# Fitting a minibinder to tRNA pseudouridine synthase B

This site asks a binder to handle several kinds of chemistry at once. On tRNA pseudouridine synthase B from Chromohalobacter salexigens, basic side chains, small polar residues and exposed backbone lie alongside hydrophobic patches. Burying the greasy parts is generally favorable, but polar groups that lose their water along the way need new partners.

The target sequence, which may be one domain of the enzyme, is: MARRRRGTPIDGVLLLDKAPGVSSNRALQQVRRLYDAQKAGHTGTLDPMATGLLPVCFGEATKFSAYLLDADKTYRTWVRLGEVTDTGDAEGTVIEHHSVPALDERDIEAALAGFRGEVEQVPPMYSALKHQGRPLYELAREGKHVERAARRVTVYDMRLLSCEAEGFELEVRCSKGTYIRTLAEDIGHALGCGAHITSLRRLRSGPFEADAMHAFSALEDLDAASREARLLPVDTMLTHLPSLEVAASASRRLLHGQRAQIDTAGLAAQSTARLYRDAAFLGLVTVTECGEVAPRRLLNTASLASE

The starting minibinder, 76 residues long, is: QSEAELRRIVALGIKLIELIKGKVEGGEELLALMRLAAERVPDPMETLDIFSELMEFYGVPFIFFQSDEQVDDHDQ

Computed backbone of the complex, before any changes:
């Protein structure tokens, strides 16, 4: 009798320092294999040239990875002036070359001011997702299914860290869906010479900071128990949500898909809360009314543990 | 790891979006783009890279599992 799923049922969050030269999906597969994980996902794509923070959810944690997709991010990037590439980064082909003006720090700061706050971007995936010389969105539009649309993003903070004759370094704190490649390209246009990025490193994603990251090579050097000890708990991305305690009888009702009466601690109807029994995380509930909750997303392992 | 396994994962990704597209803002657009990528991009790893970026843009987390016989809600 063969099982339908292979691998080890491990649960938790790995803060991976993604190496350059691999896609996020390839990095995900590398750590999934290293952990022999049955299920894994990542919570925000990094380009192959990019490095830095890539949170990886294993097992039960994948149920909550959507909470990180909406998270704010912080990036550090180097902007090369005078060249525009077809991808907006150094992996692309140079398509424009311009003389770089004699710019001082004040000139660059003046241009940056126009890109702080709310900004509209056309996502580069519509331009950069090409196959055989044609963007994929153009092929889909021939079938009348897709319109290219600008999306609103927010640049909360943008700091000029250093500048040189042909480039400068930025640190950018921004909302989800902000494309640093597009931002740099637009800044280069505003400066009159074009630009593309030559490095990109993610330093923060939601509650997670770069100082807790692990390189893949460092993880390879550990034994299996030590690697597993590096995982953060399943609920680590949920700490912004309130928590509720439940007694065993009420927890059994919730784990069977039923509503239960518990102390909702003054939370408003339609609130989402983390549910705990004896310090064990059971998953998420929705407050339906004062004193009543319904299951929102409970762990499968919580069901097994209750018996 | 193998090309055959990756292509099965590509097919499973499309089936997932077919099932949930009505619950995703822009889900029909997402599905159309994923199908186009699977049709036109010969390397299945590159196809999955495109899938993860598209799915992220539409607010859908990318999740990988080892078995190509994966069935949601299929319990013991």
């Amino acid at each position: 009798m063969a099982r339908r799923r292979r691998g080890t049922p491990i649960d938790g969050v790995l803060l991976l320092d993604k190496a350059p030269g691999v896609s996020s999906n390839r990095a995900l597969q590398q750590v999934r294999r290293l952990y022999d994980a049955q299920k894994a996902g990542h919570t925000g794509t990094l380009d192959p040239m990019a490095t830095g923070l890539l949170p990886v959810c294993f097992g039960e944690a994948t149920k909550f990875s959507a909470y990180l997709l909406d998270a704010d991010k912080t990036y550090r990037t180097w902007v090369r002036l005078g060249e525009v590439t077809d991808t907006g980064d150094a992996e692309g082909t140079v398509i424009e070359h311009h003389s770089v003006p004699a710019l001082d720090e004040r000139d660059i700061e003046a241009a940056l001011a126009g890109f702080r706050g709310e900004v509209e971007q056309v996502p580069p995936m519509y331009s950069a997702l090409k196959h055989q010389g044609r963007p994929l969105y153009e092929l889909a539009r021939e079938g009348k299914h897709v319109e290219r649309a600008a999306r609103r993003v927010t640049v909360y903070d943008m700091r000029l860290l250093s500048c040189e004759a042909e480039g400068f370094e930025l640190e950018v704190r921004c909302s989800k869906g902000t494309y640093i490649r597009t931002l740099a390209e637009d800044i280069g246009h505003a400066l009159g010479c074009g630009a593309h990025i030559t490095s990109l490193r993610r330093l923060r994603s939601g509650p997670f900071e770069a100082d807790a990251m692990h390189a893949f090579s460092a993880l390879e050097d550990l034994d299996a128990a030590s690697r597993e000890a590096r995982l953060l708990p399943v609920d680590t991305m949920l700490t912004h949500l309130p928590s509720l305690e439940v007694a065993a009888s009420a927890s059994r009702r919730l784990l069977h898909g039923q509503r239960a009466q518990i102390d909702t601690a003054g939370l408003a109807a339609q609130s989402t809360a983390r549910l705990y029994r004896d310090a064990a995380f059971l998953g998420l509930v929705t407050v339906t009314e004062c004193g009543e909750v319904a299951p929102r997303r409970l762990l499968n392992t919580a069901s097994l543990a209750s018996e | 790891q193998s090309e055959a396994e990756l292509r099965r994962i590509v097919a499973l990704g499309i089936k997932l979006i077919e099932l949930i597209k009505g619950k995703v803002e822009g889900g029909e657009e997402l599905l159309a783009l994923m199908r186009l990528a699977a049709e036109r991009v010969p390397d299945p790893m590159e196809t999955l890279d495109i899938f993860s970026e598209l799915m992220e843009f539409y607010g859908v987390p990318f999740i990988f599992f080892q078995s190509d016989e994966q069935v949601d809600d299929h319990d013991q």

All structures and outcomes here are computational predictions, with no experimental check. Each design is made from the best one so far, the incumbent, and compared with it. Mutations always refer to the binder.

## Design 1: p.Asp49Tyr/p.Leu54Met/p.Phe57Glu

All three positions lie in binder helix 3. Asp49 hydrogen-bonds to target Ser23, Leu54 rests against target Met125, and Phe57 sits among target Pro123, Met125, Tyr126 and Arg151.

The combination is predicted to impair binding severely, and the start remains the incumbent. The variant cannot be placed reliably, so its contacts are unknown. Putting a carboxylate in a largely hydrophobic patch is a plausible cause, as is replacing a small polar residue with a bulky ring, but the effects cannot be separated.

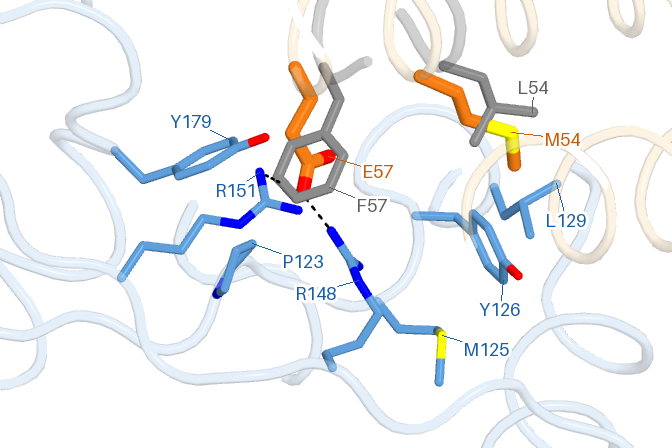
Mutations p.Phe57Glu and p.Leu54Met are shown near target Pro123, Met125, Tyr126 and Arg151, with old side chains gray, new ones orange and target residues blue. These views use one predicted model apiece and draw its polar contacts as dashes; some don't hold up in repeat predictions, and the text doesn't count them.

## Design 2: p.His74Asp

His74, in binder helix 4, has no persistent contact with the target.

This mutation is predicted to be neutral and is not kept. Aspartate finds no steady partner either, which probably explains why the added charge matters so little.

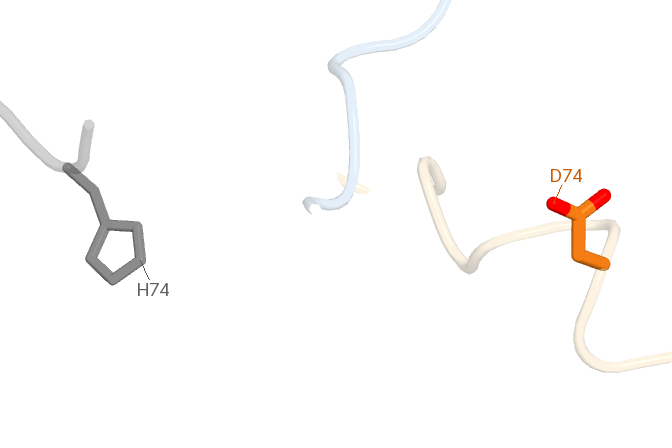
For p.His74Asp, the old binder is overlaid on the new pose, with no target residue near enough to draw.

## Design 3: p.Pro42Asn/p.Ser52Lys/p.Ser67Leu

Binder loop residue Pro42 leans on target His131. Ser52 in helix 3 grazes target His42 and Thr45, while loop residue Ser67 just reaches target Arg5.

Together these mutations are predicted to be strongly deleterious, so the incumbent stands. No dependable binding arrangement emerges. Lysine may be too large for the space around position 52, or losing proline may loosen its loop, though neither idea is tested alone.

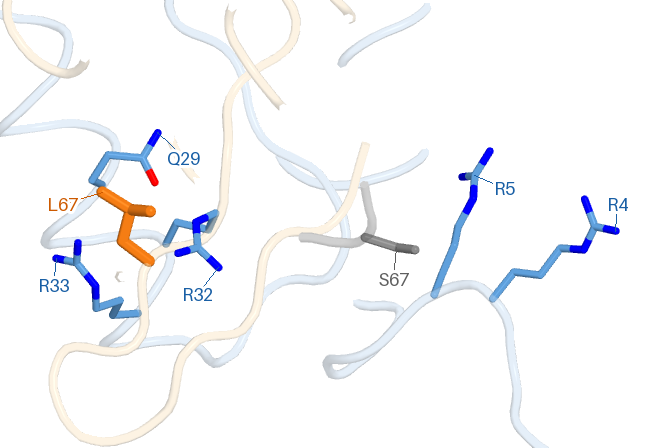
The p.Ser67Leu site, overlaid on the earlier pose, is shown with target Arg4, Arg5, Gln29, Arg32 and Arg33.

## Design 4: p.Ala32Thr/p.Glu46Val/p.Phe64Ile

Neither Ala32 in binder helix 2 nor Glu46 in helix 3 steadily touches the target. Loop residue Phe64 lies against target Gln29 and Arg32, and its backbone hydrogen-bonds to that of target Ala40.

The set is predicted to improve binding and becomes the incumbent. Ile64 preserves those contacts and adds target Leu28, Val46 meets target Gln132, and Thr32 stays unengaged. Binder Ser52 and the Phe62 backbone gain hydrogen bonds to target His42, while binder Arg40 and Leu54 release target His131 and Met125, respectively. A branched aliphatic residue may seat the loop better than a ring, but the credit belongs to the group.

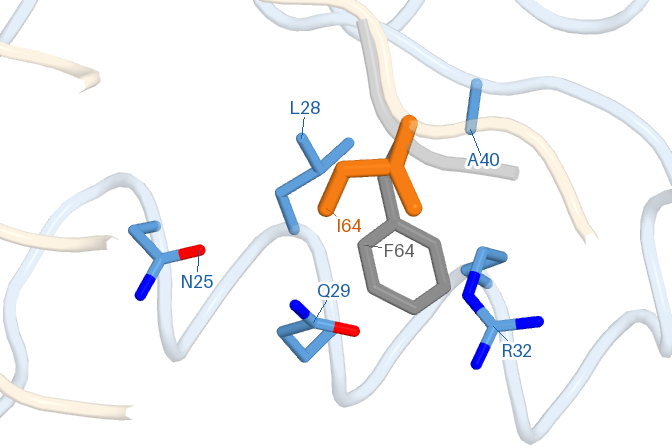
Mutation p.Phe64Ile is shown with target Asn25, Leu28, Gln29, Arg32 and Ala40.

## Design 5: p.Glu29Leu

In the incumbent, Glu29 of binder helix 2 only brushes target His145, Val146 and Glu147.

Leucine here is predicted to impair binding greatly and is dropped. The modelled complex no longer has a trustworthy orientation. Such faint original contacts do not explain so large a penalty.

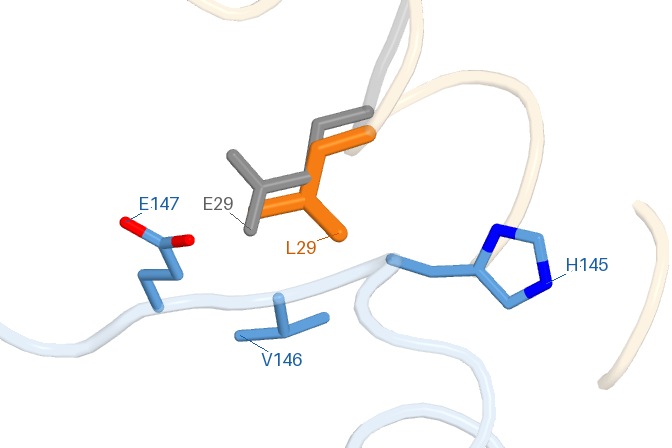
The p.Glu29Leu variant is superimposed on the earlier pose beside target His145, Val146 and Glu147.

## Design 6: p.Glu56Asp

Glu56 in binder helix 3 contacts target Gly44, Thr45 and Leu69, hydrogen-bonding to both the backbone and side chain of Thr45.

Shortening it is predicted to be beneficial, and Asp56 is carried forward. It keeps the Gly44 contact and the Thr45 bonds but no longer reaches Leu69. Elsewhere, binder Asp49 settles against target Arg26, and binder Val46 leaves target Gln132. The shorter acid may make the same bonds while giving up less conformational freedom.

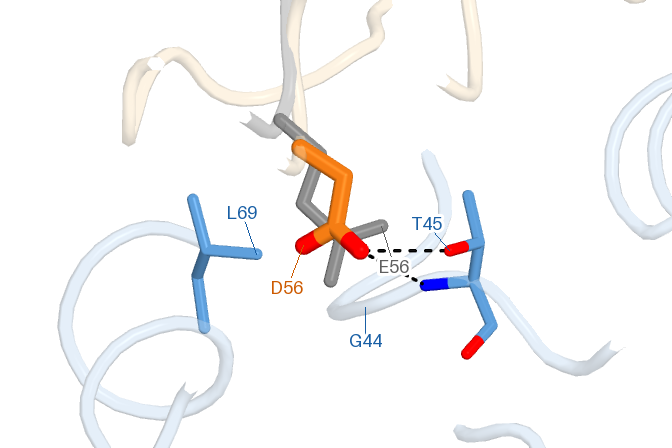
Mutation p.Glu56Asp appears beside target Gly44, Thr45 and Leu69.

## Design 7: p.Phe57Met/p.Phe62Ser/p.Ile63Asn

Phe57 in binder helix 3 contacts target Pro123 and Arg151, with a backbone hydrogen bond to the latter. In the following loop, Phe62 covers target Asn25, Leu28 and His42 and pairs with the His42 backbone, while Ile63 touches target Lys39 and Thr62.

The changes are predicted to be highly deleterious, and none is retained. The binder shifts, leaving Met57 with only Pro123. The Ser62 backbone bonds to target Thr43, and Asn63 meets target Gly41 and bonds to target Ser65 and the Thr62 backbone. These new hydrogen bonds apparently cannot repay the lost hydrophobic burial and backbone pairing.

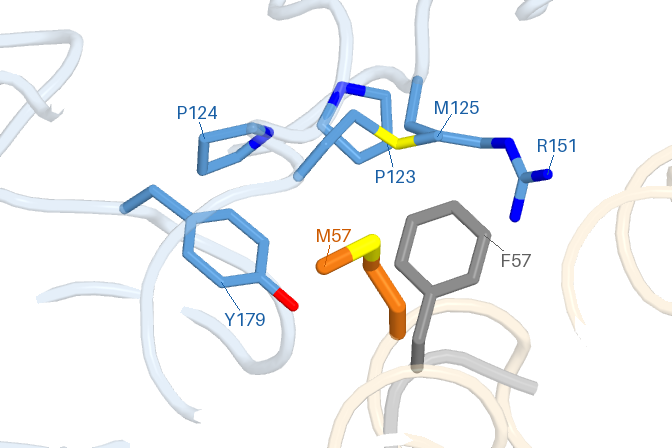
Mutation p.Phe57Met is shown among target Pro123, Pro124, Met125, Arg151 and Tyr179.

## Design 8: p.Asp75Leu

Asp75 sits in helix 4, near the binder's C terminus, without a stable target partner.

Its replacement is predicted to improve binding substantially, making this the new incumbent. Leu75 has no stable partner either. Binder Ile50 gains contact with target Ala128, and binder Ser52 bonds to target Thr45. Binder Gln66 loses target Arg6 and trades its packing and backbone pairing with target Gln38 for a side-chain bond to that backbone. The effect seems indirect, perhaps through the tail's charge or helicity, and the contacts do not clearly account for its size.

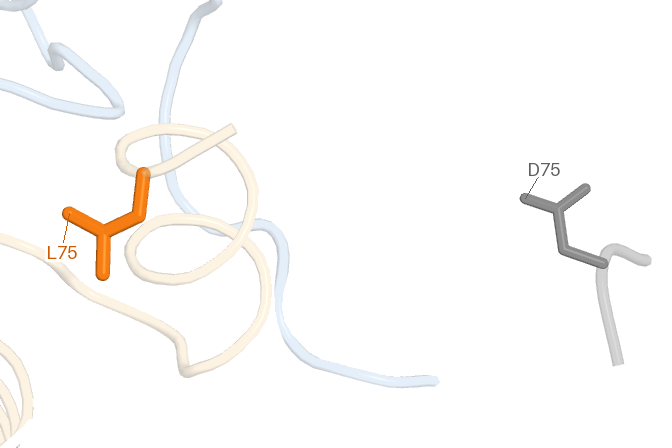
The p.Asp75Leu site is shown with the old binder superimposed on the new pose and no target residue within drawing range.

## Design 9: p.His74Met

In this incumbent, the backbone of His74 in binder helix 4 hydrogen-bonds to target Arg297.

Methionine is predicted to leave binding about the same, so histidine stays. Met74 only skims target Thr62, Lys63 and Arg297, and binder Gln76 loses its own bond to Arg297. Binder Asp73 gains a bond to target Asn300 but approaches the like-charged target Glu60. The gains and losses may roughly cancel.

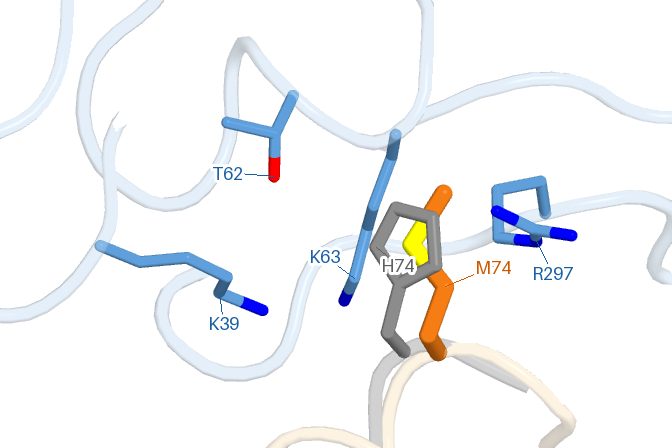
Mutation p.His74Met is drawn with target Lys39, Thr62, Lys63 and Arg297.

## Design 10: p.Asp56Gln/p.Ile63Glu/p.Ser67Tyr

Asp56 in binder helix 3 rests on target Gly44 and Thr45 and bonds to the Thr45 backbone. In the loop, Ile63 contacts target Lys39 and Thr62, and Ser67 has no regular partner.

A large impairment of binding is predicted, and the incumbent is unchanged. Gln56 preserves the local contacts and adds a bond to the Thr45 side chain, and Tyr67 reaches target Arg5. Glu63, however, makes only glancing contacts. Lost packing at position 63 is a reasonable suspect, consistent with design 7, although neither design isolates it.

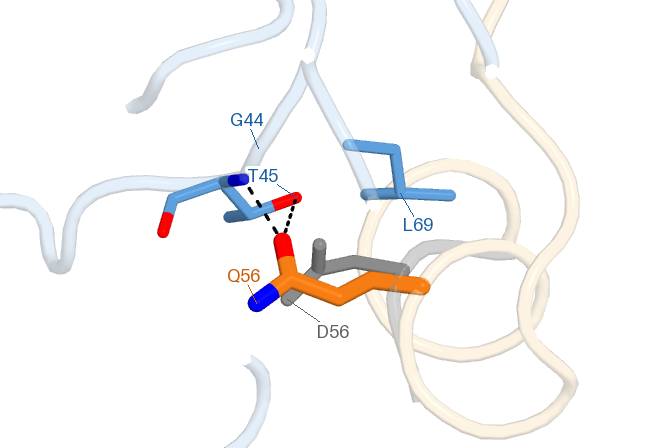
Mutation p.Asp56Gln is shown next to target Gly44, Thr45 and Leu69.

## Design 11: p.Asp49His

Asp49 in binder helix 3 now hydrogen-bonds to target Ser23 and Asn25 and lies against target Arg26, forming a salt bridge.

Histidine is predicted to be deleterious and is not adopted. It makes only marginal contact with target Ser23 and the stretch from Thr45 to Pro48, and binder Ser52 loses its bond to target His42. Some contacts form elsewhere, but a mostly neutral ring probably cannot replace a compact carboxylate here. That reading also fits the tyrosine in design 1.

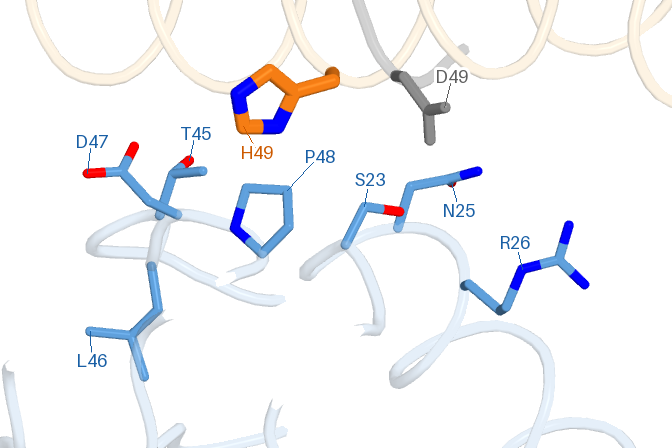
Mutation p.Asp49His appears with target Ser23, Asn25, Arg26, Thr45 and Asp47.

## Design 12: p.Arg8Ala/p.Leu36Val/p.Ile50Phe

Arg8 in binder helix 1 makes no lasting target contact. Leu36 in helix 2 touches target Leu136 and Leu139, and Ile50 in helix 3 touches target Ala128 and Leu129.

The net effect is predicted to be neutral, so the incumbent holds. Ala8 stays unengaged, Val36 contacts target Ala140, and Phe50 spans target Tyr126, Leu129 and Leu136. The larger ring may cover surface that the smaller valine gives up.

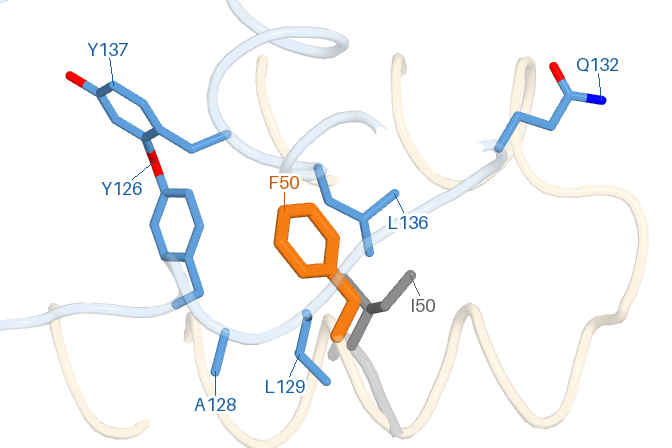
Mutation p.Ile50Phe is shown among target Tyr126, Ala128, Leu129 and Leu136.

## Design 13: p.Ser67Thr

Binder loop residue Ser67 lacks a consistent target contact.

Threonine is predicted to make little difference to binding and is not carried forward. It reaches target Arg6, but this peripheral contact presumably buries too little to matter.

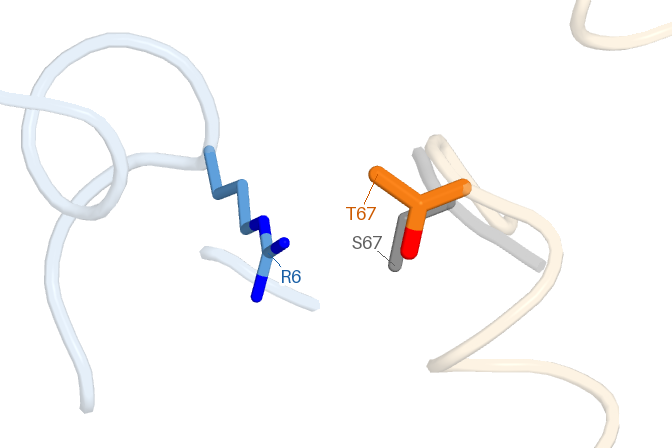
Mutation p.Ser67Thr is drawn beside target Arg6.

## Design 14: p.Glu53Gln

Glu53 in binder helix 3 lies against target Ser127 and Ala128 and bonds to the Ala128 backbone, but it is also near the negatively charged target Asp47.

Removing the charge is predicted to be neutral, and glutamate remains. Gln53 loses those contacts and only grazes target Thr45, Asp47, Pro48 and Met125. Relief from repulsion may be offset by the lost packing and hydrogen bond.

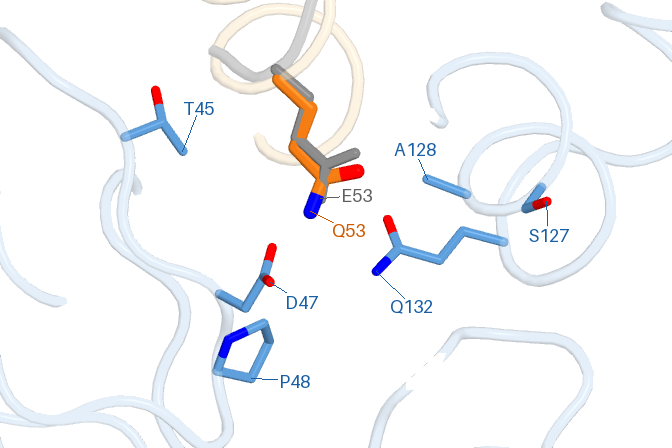
Mutation p.Glu53Gln is shown with target Thr45, Asp47, Ser127 and Ala128.

## What this target wants from a binder

The best design overall is design 8, which carries p.Ala32Thr/p.Glu46Val/p.Glu56Asp/p.Phe64Ile/p.Asp75Leu. It is predicted to bind far better than the start, with a confidently modelled interface.

Its sequence is: QSEAELRRIVALGIKLIELIKGKVEGGEELLTLMRLAAERVPDPMVTLDIFSELMDFYGVPFIIFQSDEQVDDHLQ

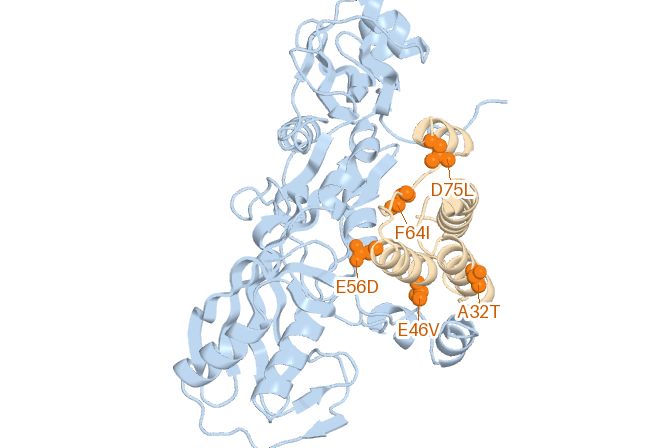
The whole complex is shown with the target pale blue, the binder pale orange and side chains that differ from the start as orange spheres.

The predictions favor an interface carried by binder helix 3 and the following loop. On the polar side, they favor compact residues: Asp49 facing target Ser23, Asn25 and Arg26, Ser52 bonding to target His42 and Thr45, and aspartate over glutamate at position 56, beside target Gly44 and Thr45.

They also favor hydrophobic side chains at binder positions 57, 62, 63 and 64, with the loop backbone paired to target Ala40 and His42, although this evidence comes from combined mutations. Binder positions 36 and 50 appear to tolerate a joint change in hydrophobic size, and the single substitutions tried at 53, 67 and 74 matter little. Leucine is strongly preferred over aspartate at 75 despite having no steady target contact.

The predictions argue against removing the acid at binder position 49, putting leucine at 29, or trading the hydrophobic anchors for polar residues, even when those add hydrogen bonds. Enlarging Ser52 and replacing Pro42 also call for caution, though both were tried only together with p.Ser67Leu.